# Designing an antibody against PilP

An arginine on a β-strand offers its positive charge amid leucines, an isoleucine and two more arginines, with a glutamate in a nearby loop. This site belongs to the target, pilus assembly protein PilP from Rhodobacterales, and the binder is an antibody Fv. All structures and binding effects here come from computation, not laboratory measurement.

Target sequence: MPKTPADIATDRNALKSGETALLGTVTRPDTRIALVRHPSGRISRLSLGDRLDGNTVTAIGDGELHLTRNGKTTTLSLPKG

Starting design: VH: EVQLVQSGAEVKKPGASVKVSCKASGYDFDEYAIYWVRQAPGQGLEWIGEIIIIIDKTNFNEKFKSRATLTVDTSTSTAYLELSSLRSEDTAVYYCARDPRTGYWGQGTLVTVSS VL: DIQMTQSPSSLSASVGDRVTITCKASQNIYSRLAWFQQKPGKAPKGLIRSASVLASGVPSRFSGSGSGTDFTLTISSLQPEDFATYYCQQYYSTPYTFGQGTKVEIK

The predicted pose of the binder on its target:
């Protein structure tokens, strides 16, 4: 899928609107992975330093994913249930 | 191309179990959840549950949680719904779907529960 | 569970009419809403995701709008092939509930 300025802006809005969702985390001493579901439904694995919707993954905690873009932090948490 | 092909129609007696298969092709099987939805004759759509394959996690509509089991066989890219303790109210077409936002659905499997 | 209420339950319209179907969620679902079309004897077909994003191959006469709790599916000029039942579905929180459906009949 080609990326345009509108596509990039839509990706950032997906985080704010909750369309990108955290599904789970692995937080072992030697492994930190977050699993996310994208607006398209696709599920991907993220590690520290990976990109998500224009943000960089800066920390992966138990049930939490911390993302940073231009010094601003966004936190995704597991949905209730 | 993405395809979801379901097993054939079933006729069951009350109290029995049914297991419906859904074979996926045309994409990387663990990248999307598989949803199960049913539709009783003349009625609307009812979400049964999903299996998030990559973490082997299931989420159920509470109505079905005690009687439904969702499994996958990743070696054959096949998802399964098993529904036990069948009643006449379970007569429906059962669909598998890859995440509803992508719009790929199986052809449906009619399960008829009658004495 | 999040309740999804569609209006109307059924309608009759003529070819060329503008048809509007609404869907109301019992709580904020942001834009995590899909619309489906189902013809008799067929599996549902995805029309719209994220409240407003058309699926590939869906005619441009279909559009979706709304966010939060109030959503609308619009068919700008109804065609004979649009005779079907339409469902909304929220995918914000499990169980991912459907509206009760809206049957569109062509006069």
């Amino acid at each position: 899928m080609p990326k345009t300025p509108a596509d990039i802006a839509t990706d950032r809005n997906a985080l704010k609107s909750g369309e990108t969702a955290l599904l789970g985390t692995v937080t072992r001493p030697d492994t930190r992975i977050a699993l996310v579901r994208h607006p398209s439904g696709r599920i991907s694995r993220l590690s520290l330093g990976d990109r998500l919707d224009g943000n960089t993954v800066t920390a992966i905690g138990d049930g939490e994913l911390h993302l940073t873009r231009n010094g601003k932090t966004t936190t995704l948490s597991l949905p209730k249930g | 191309e993405v395809q979801l092909v379901q097993s054939g129609a079933e006729v069951k007696k009350p109290g029995a179990s049914v297991k419906v298969s859904c074979k996926a092709s045309g994409y990387d099987f663990d990248e999307y959840a598989i949803y199960w939805v049913r539709q009783a004759p003349g009625q609307g759509l009812e979400w049964i549950g999903e299996i998030i394959i990559i973490i082997d996690k299931t989420n159920f509509n509470e109505k079905f949680k005690s009687r439904a089991t969702l499994t996958v066989d990743t070696s054959t890219s096949t998802a399964y719904l098993e529904l036990s303790s069948l009643r006449s109210e379970d007569t429906a077409v059962y669909y598998c779907a890859r995440d509803p936002r992508t719009g790929y659905w199986g052809q449906g499997t009619l399960v008829t529960v009658s004495s | 569970d999040i309740q999804m209420t569609q209006s109307p339950s059924s309608l009759s319209a003529s070819v060329g009419d503008r048809v509007t179907i609404t869907c109301k969620a019992s709580q904020n679902i942001y834009s995590r809403l899909a619309w489906f079309q189902q013809k008799p004897g067929k599996a549902p077909k995805g029309l719209i995701r994220s409240a407003s994003v058309l699926a590939s191959g869906v005619p441009s006469r279909f559009s979706g709008s709304g966010s939060g709790t109030d959503f609308t599916l619009t068919i700008s000029s109804l065609q004979p092939e649009d005779f079907a039942t339409y469902y909304c579905q929220q995918y914000y929180s499990t169980p991912y509930t459907f509206g009760q459906g809206t049957k569109v009949e062509i006069k």

Binder residues carry H: for the heavy chain or L: for the light chain, and target residues have no prefix. Numbering is sequential along each chain.

In the starting model, H:E50 and H:D99 form salt bridges with R37. H:E31 and H:Y32 lie along G41 to I43, H:I54 and H:I55 cover L35, and L:R32 meets G18 and E19. Each variant is built on the parent sequence, the best design so far.

## D to E at positions H:30 and H:99

Problem: True or false: with D to E at both positions, the binder is predicted to bind less well than the parent sequence.

Solution: False; predicted binding is about the same. Glutamate keeps the charge but adds a carbon. H:30 loses its faint contact with R45, and H:99 trades its R37 salt bridge for packing against G41. Meanwhile L:Y91 gains packing and a hydrogen bond with E19, which may offset the losses. Neither edit is kept.

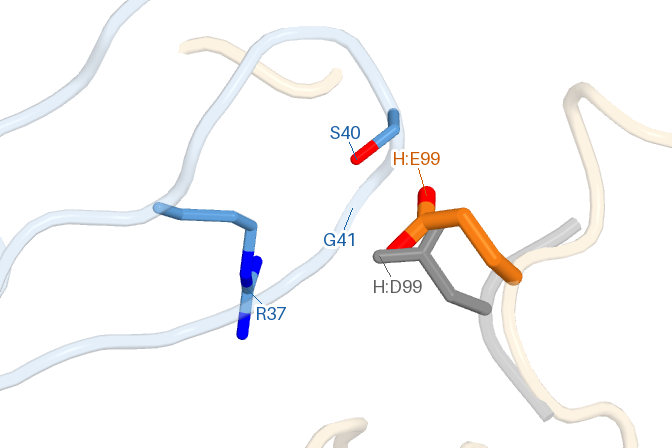
D to E at position H:99, with the old side chain gray, the new one orange, and target residues R37, S40 and G41 blue. Here and below, any dashes link polar atoms that lie close in one sampled model; the text follows the consensus of the predictions, so the two can differ.

## I to V at position H:54, Y to F at position L:30

Problem: Would you expect these two trims to destabilise the complex?

Solution: No, predicted stability stays about level. Valine in CDR-H2 still rests on L35 and I43, so the missing carbon seems dispensable. In CDR-L1, phenylalanine lacks the hydroxyl and only grazes S17, where tyrosine packs. The parent sequence stands.

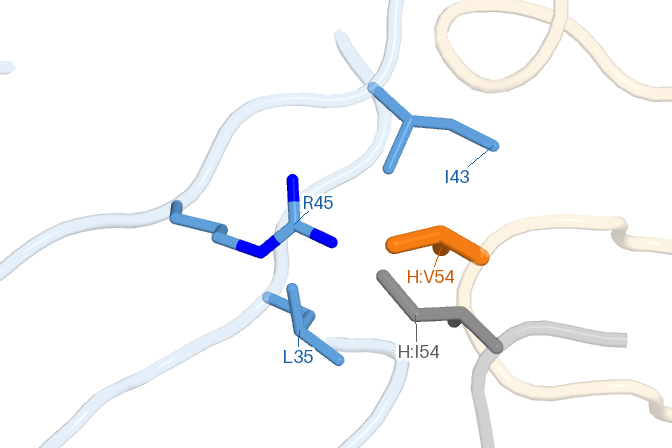
I to V at position H:54, with target residues L35, I43 and R45.

## T to H at position H:102

Problem: Is this CDR-H3 edit expected to increase affinity?

Solution: No; little change is expected. Threonine hardly reaches S40, whereas histidine packs against it and hydrogen-bonds to its backbone. However, L:R32 loses its packing on G18, so gain and loss may cancel. Threonine stays.

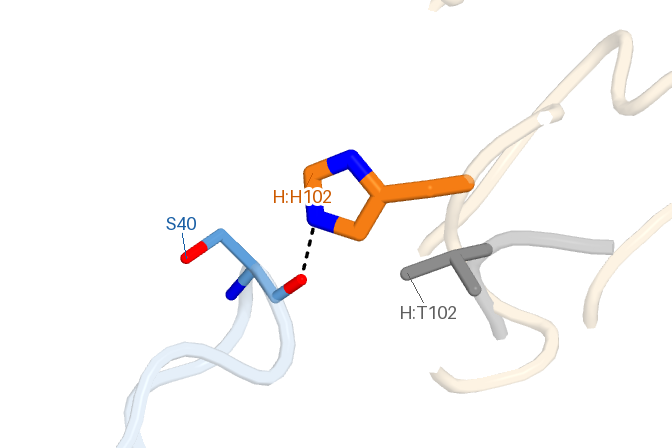
T to H at position H:102, with target residue S40.

## I to M at position H:52, R to D at position L:49

Problem: Does this pair of edits affect how the binder binds?

Solution: It seems to: predicted binding weakens. In the parent sequence, H:I52 brushes L23, R37 and I43, and the framework residue L:R49 brushes P39 and S40. The variant cannot be placed reliably, so its contacts offer no explanation. Either the more flexible methionine or the charge reversal could be responsible, and both are dropped.

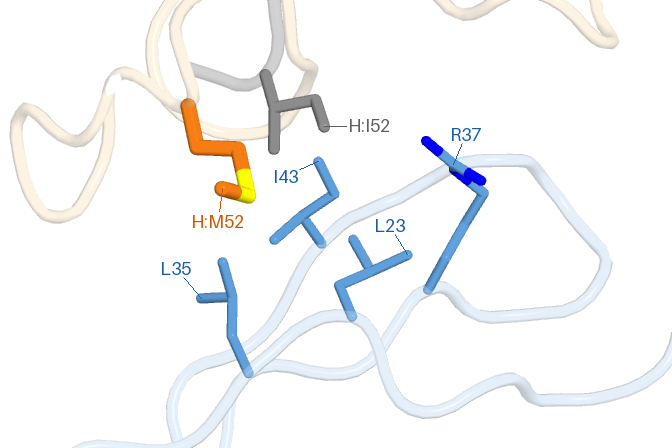
I to M at position H:52, with target residues L23, L35, R37 and I43.

## E to G at position H:31

Problem: Relative to the parent sequence, would removing this CDR-H1 side chain raise or lower binding?

Solution: Neither, by prediction. Packing against R42 disappears, but the hydrogen bond with I43 survives because it joins backbone to backbone. The main chain may be what matters at this position. The edit is not carried forward.

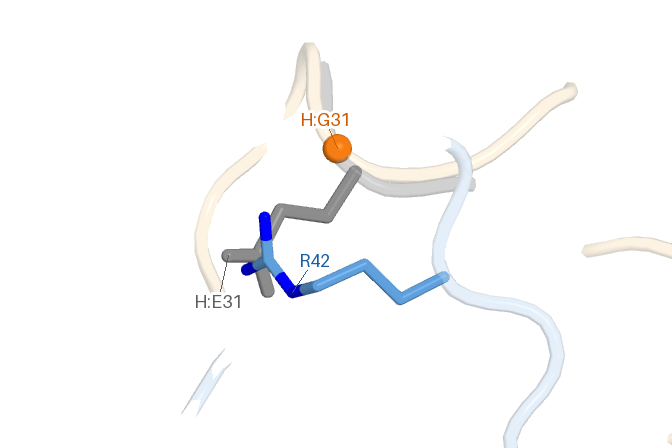
E to G at position H:31, with target residue R42 and the old binder laid onto the new pose.

## T to D at position H:102

Problem: Would you keep this variant or drop it?

Solution: Either way; computed binding hardly shifts. Aspartate, like threonine, only skims S40, and its charge finds no partner on the target. With histidine also neutral in effect, the position looks tolerant. The parent sequence is unchanged.

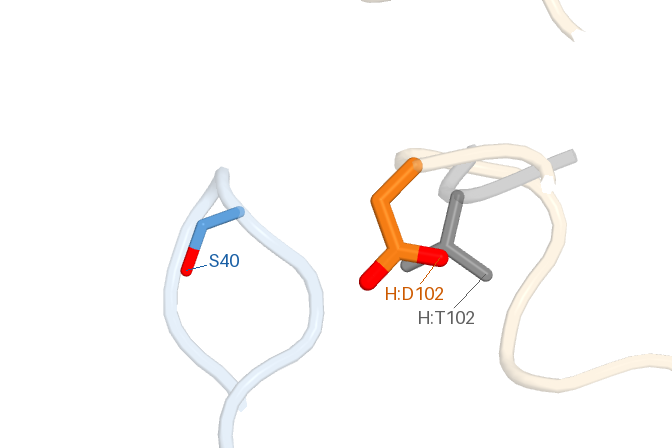
T to D at position H:102, with target residue S40.

## A to Y at position H:33

Problem: True or false: with tyrosine here, the binder no longer binds as well as the parent sequence.

Solution: False; it is predicted to bind about as well. The ring packs against R37, which alanine scarcely reaches. Aromatic rings often suit arginine, but L:R32 also loses its packing on G18, perhaps cancelling any benefit. Alanine stays.

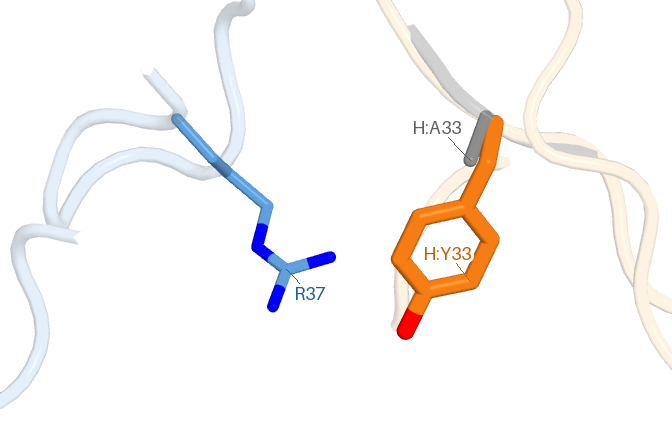
A to Y at position H:33, with target residue R37.

## D to N at position H:99, S to E at position L:50

Problem: Would you expect these edits to destabilise the complex?

Solution: Yes, a less stable complex is predicted, and no dependable pose emerges. Asparagine removes the charge that H:D99 pairs with R37. In CDR-L2, glutamate replaces a serine lying just within reach of E19, so the two acids may repel. This variant alone cannot separate those explanations, and it is discarded.

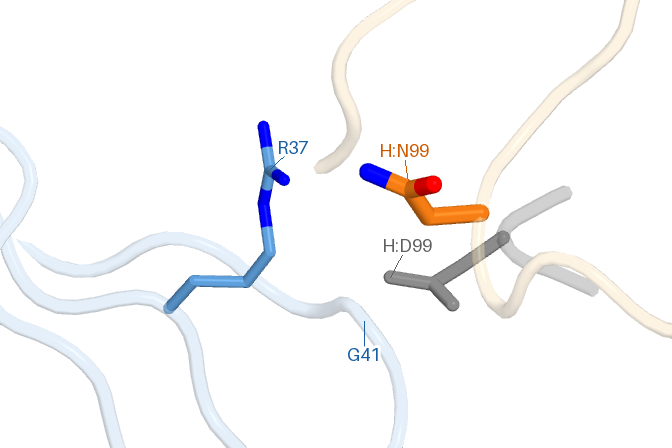
D to N at position H:99, with target residues R37 and G41.

## D to N at position H:99, R to S at position L:49

Problem: Is this combination expected to increase affinity?

Solution: No; expected affinity is about unchanged. H:N99 packs against R37 without a salt bridge, and L:49 exchanges slight contact with P39 and S40 for slight contact with E19. The H:I54 backbone gains a hydrogen bond to R45, while L:R32 gains one to the T20 backbone and stops packing on G18.

Asparagine is tolerated here, which casts suspicion on L:E50 in the previous variant, though neither edit is tested alone. The parent sequence stands.

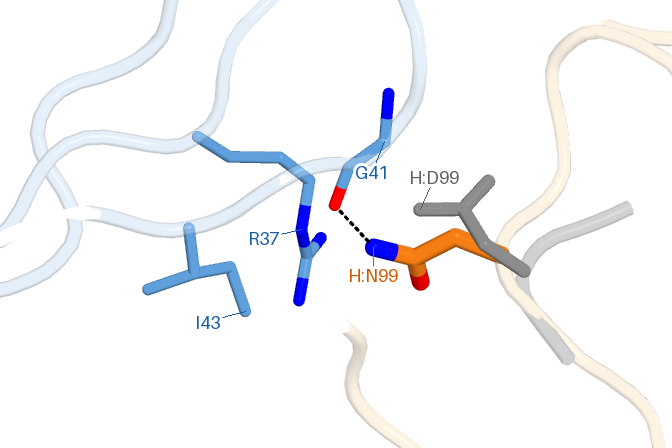
D to N at position H:99, with target residues R37, G41 and I43.

## Y to K at position L:96

Problem: Does this CDR-L3 edit affect binding?

Solution: It seems to: predicted binding improves. Tyrosine only grazes R37, and lysine makes no lasting target contact, so the benefit is probably indirect. L:Y91 gains a hydrogen bond to E19, but that bond also appears in the first variant without a net gain, so it is at most a partial explanation. This variant becomes the parent sequence.

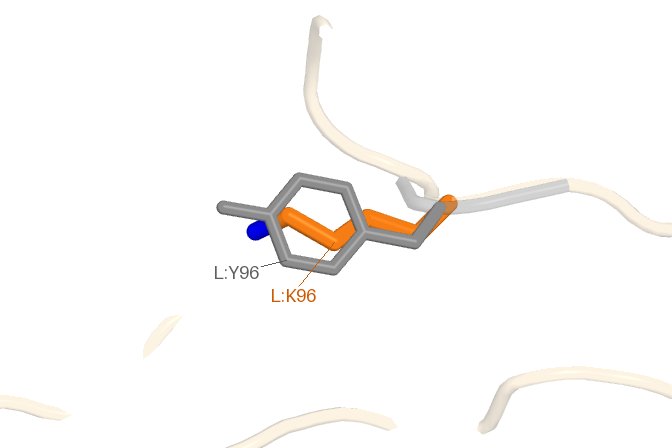
Y to K at position L:96, with the old binder laid onto the new pose and no target residue close enough to draw.

## Y to K at position L:91

Problem: Relative to the new parent sequence, would lysine here raise or lower binding?

Solution: Lower it, the prediction says. L:Y91 hydrogen-bonds to E19, and although lysine could in principle pair with that acid, the variant has no trustworthy pose. A rigid ring may position its hydroxyl in a way that a flexible chain cannot imitate. Tyrosine stays.

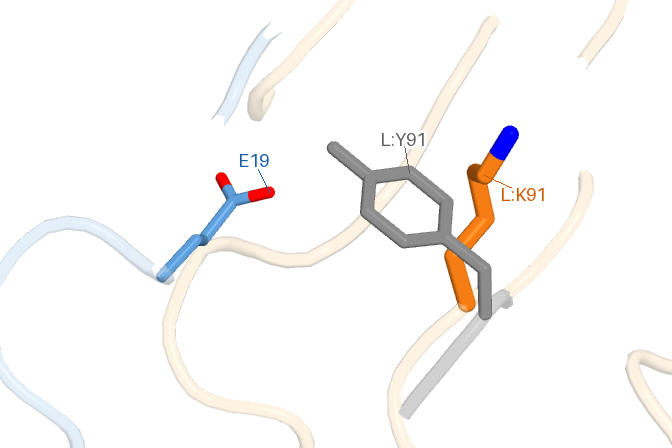
Y to K at position L:91, with target residue E19 and the variant laid onto the earlier design's pose.

## Y to R at position H:32

Problem: Would you keep this CDR-H1 variant or drop it?

Solution: Drop it; modelled binding suffers. Arginine retains tyrosine's contacts with G41 and R42 and even adds a hydrogen bond to the S40 backbone, so the contacts alone do not explain the loss. The flat ring may fit this surface better, and a positive charge beside R42 may carry an extra cost.

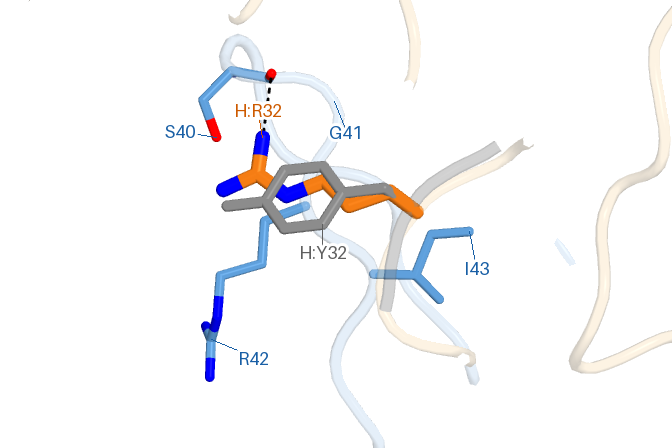
Y to R at position H:32, with target residues S40, G41, R42 and I43.

## I to M at position H:55, Y to D at position L:30

Problem: True or false: with these edits, the binder binds less well than the parent sequence.

Solution: False; it is now predicted to bind better. H:I55 only brushes L23 and L35 in the parent sequence, while the longer methionine packs against L23, a plausible hydrophobic match. H:I54 loses its packing on I43. Neither residue at L:30 holds a steady target contact, but the added acid might suit an arginine-rich site from a distance. The credit cannot be divided, and both edits join the parent sequence.

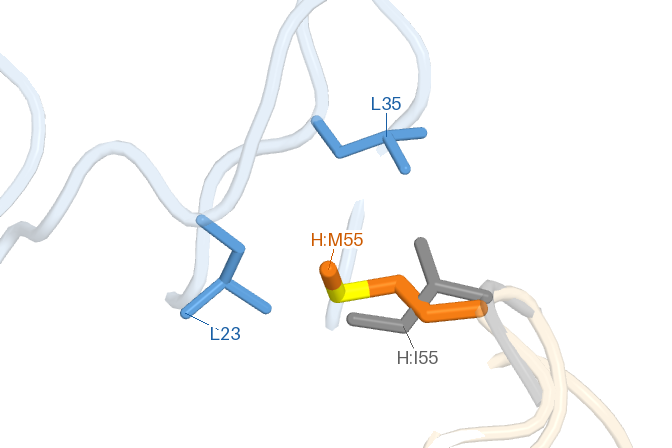
I to M at position H:55, with target residues L23 and L35 and the old binder laid onto the new pose.

## I to E at position H:54, R to H at position H:101

Problem: Would you expect this pair to destabilise the complex?

Solution: Yes, and the predicted loss is large. H:54 gives up packing on L35 and R45 for a salt bridge with R45, while H:D30 loses the bridge it makes to that same arginine in the parent sequence. H:R101 packs against S40 and G41 despite the like charge of R37 nearby; histidine merely skims P39 and G41.

New contacts, from H:Y35 to R37, H:I52 to L23 and H:M55 to G24, do not rescue the variant. Lost packing at either edited position may outweigh the tidier charges. Both edits are dropped.

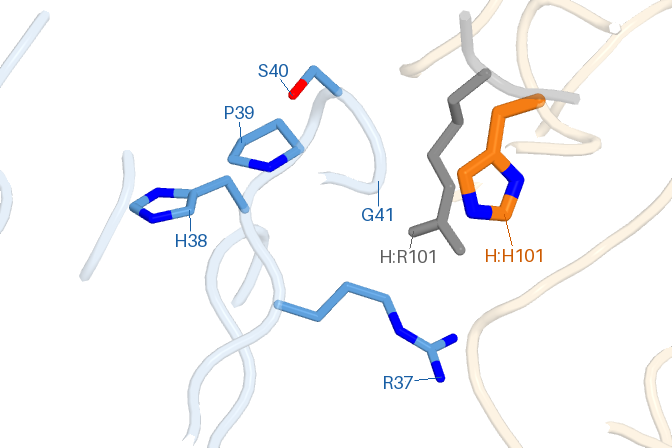
R to H at position H:101, with target residues R37, H38, P39, S40 and G41.

## P to S at position H:100

Problem: Is serine here expected to increase affinity?

Solution: Yes, an increase is expected. Proline has no steady target contact, whereas serine lightly touches S40 and G41, and L:R49 now packs against P39. Because proline restricts the backbone, replacing it may let CDR-H3 settle more comfortably against the target. The edit enters the parent sequence.

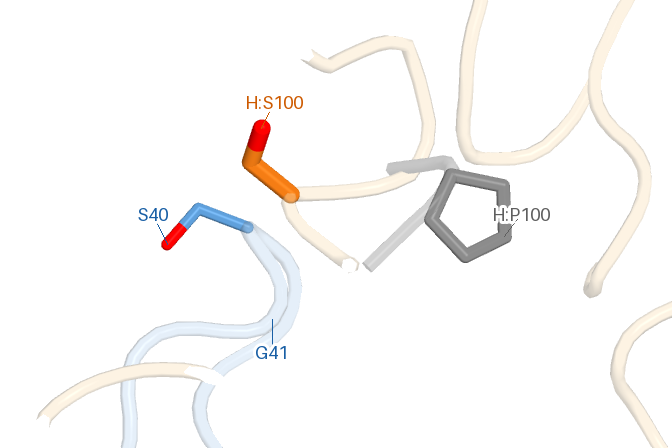
P to S at position H:100, with target residues S40 and G41 and the old binder laid onto the new pose.

## Y to Q at position H:32, S to K at position L:31

Problem: Do these edits change how well the binder binds?

Solution: They seem to: predicted binding weakens greatly. Glutamine keeps the contact with R42 but loses G41, and H:E31 stops packing on R42. L:K31, like the serine, scarcely meets E19. The lysine cannot be cleared of blame, but both variants that replace H:Y32 fare worse, suggesting that its ring matters. Neither edit is kept.

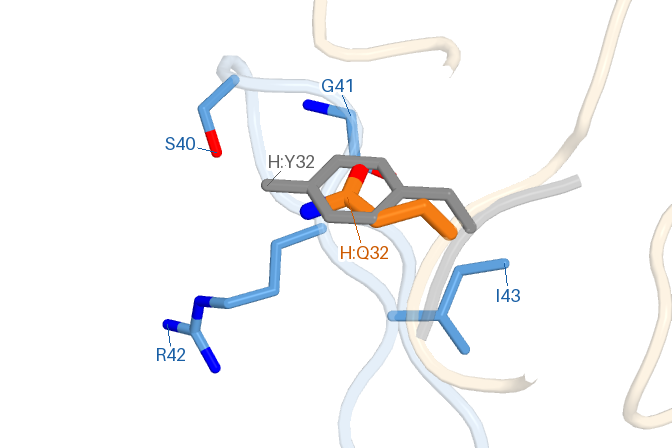
Y to Q at position H:32, with target residues S40, G41, R42 and I43.

## E to N at position H:50

Problem: Relative to the parent sequence, would removing this charge raise or lower binding?

Solution: Neither; predicted binding stays about the same. H:E50 forms a salt bridge with R37 in the starting design, but only grazes it in the current parent sequence. Asparagine makes no steady contact, and there is apparently little left to lose. Glutamate stays.

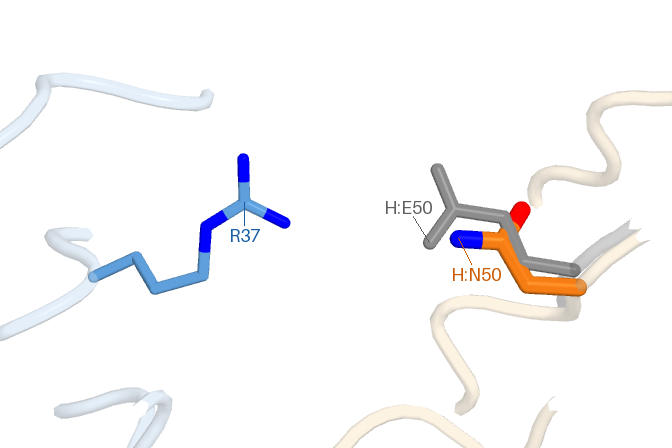
E to N at position H:50, with target residue R37.

## The resulting design

The best design carries Y to K at position L:96, I to M at position H:55, Y to D at position L:30 and P to S at position H:100. It is predicted to bind far better than the start, with moderate confidence in the modelled interface.

Final sequence: VH: EVQLVQSGAEVKKPGASVKVSCKASGYDFDEYAIYWVRQAPGQGLEWIGEIIIIMDKTNFNEKFKSRATLTVDTSTSTAYLELSSLRSEDTAVYYCARDSRTGYWGQGTLVTVSS VL: DIQMTQSPSSLSASVGDRVTITCKASQNIDSRLAWFQQKPGKAPKGLIRSASVLASGVPSRFSGSGSGTDFTLTISSLQPEDFATYYCQQYYSTPKTFGQGTKVEIK

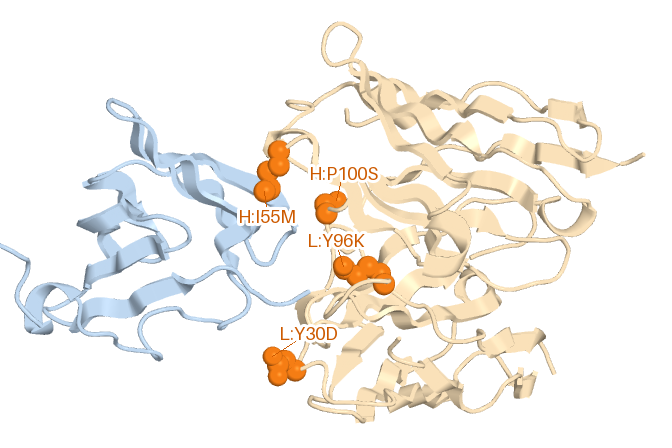
The whole final complex, with the target pale blue, the binder pale orange and side chains that differ from the start as orange spheres.

## What PilP wants from a binder

The predictions favor close packing from P39 to I43: an aromatic ring at H:32 against G41 and R42, a backbone hydrogen bond from H:31 to I43, and long side chains at H:101 and L:49, both arginine here. Serine is preferred to proline at H:100. Hydrophobic residues at H:54 and H:55 cover L35 and L23, with H:D30 pairing with R45. Around G18 and E19, the favored design offers hydrogen bonds from L:R32, L:S50 and L:Y91, and lysine at L:96 appears to help indirectly.

The predictions argue against replacing H:Y32 or L:Y91. Acids at H:54, L:49 or L:50, histidine at H:101, methionine at H:52 and lysine at L:31 also deserve caution, though each is tested only alongside another edit. Conspicuous as R37 is, salt bridges to it appear dispensable, and the predictions do not favor giving up packing to match charges.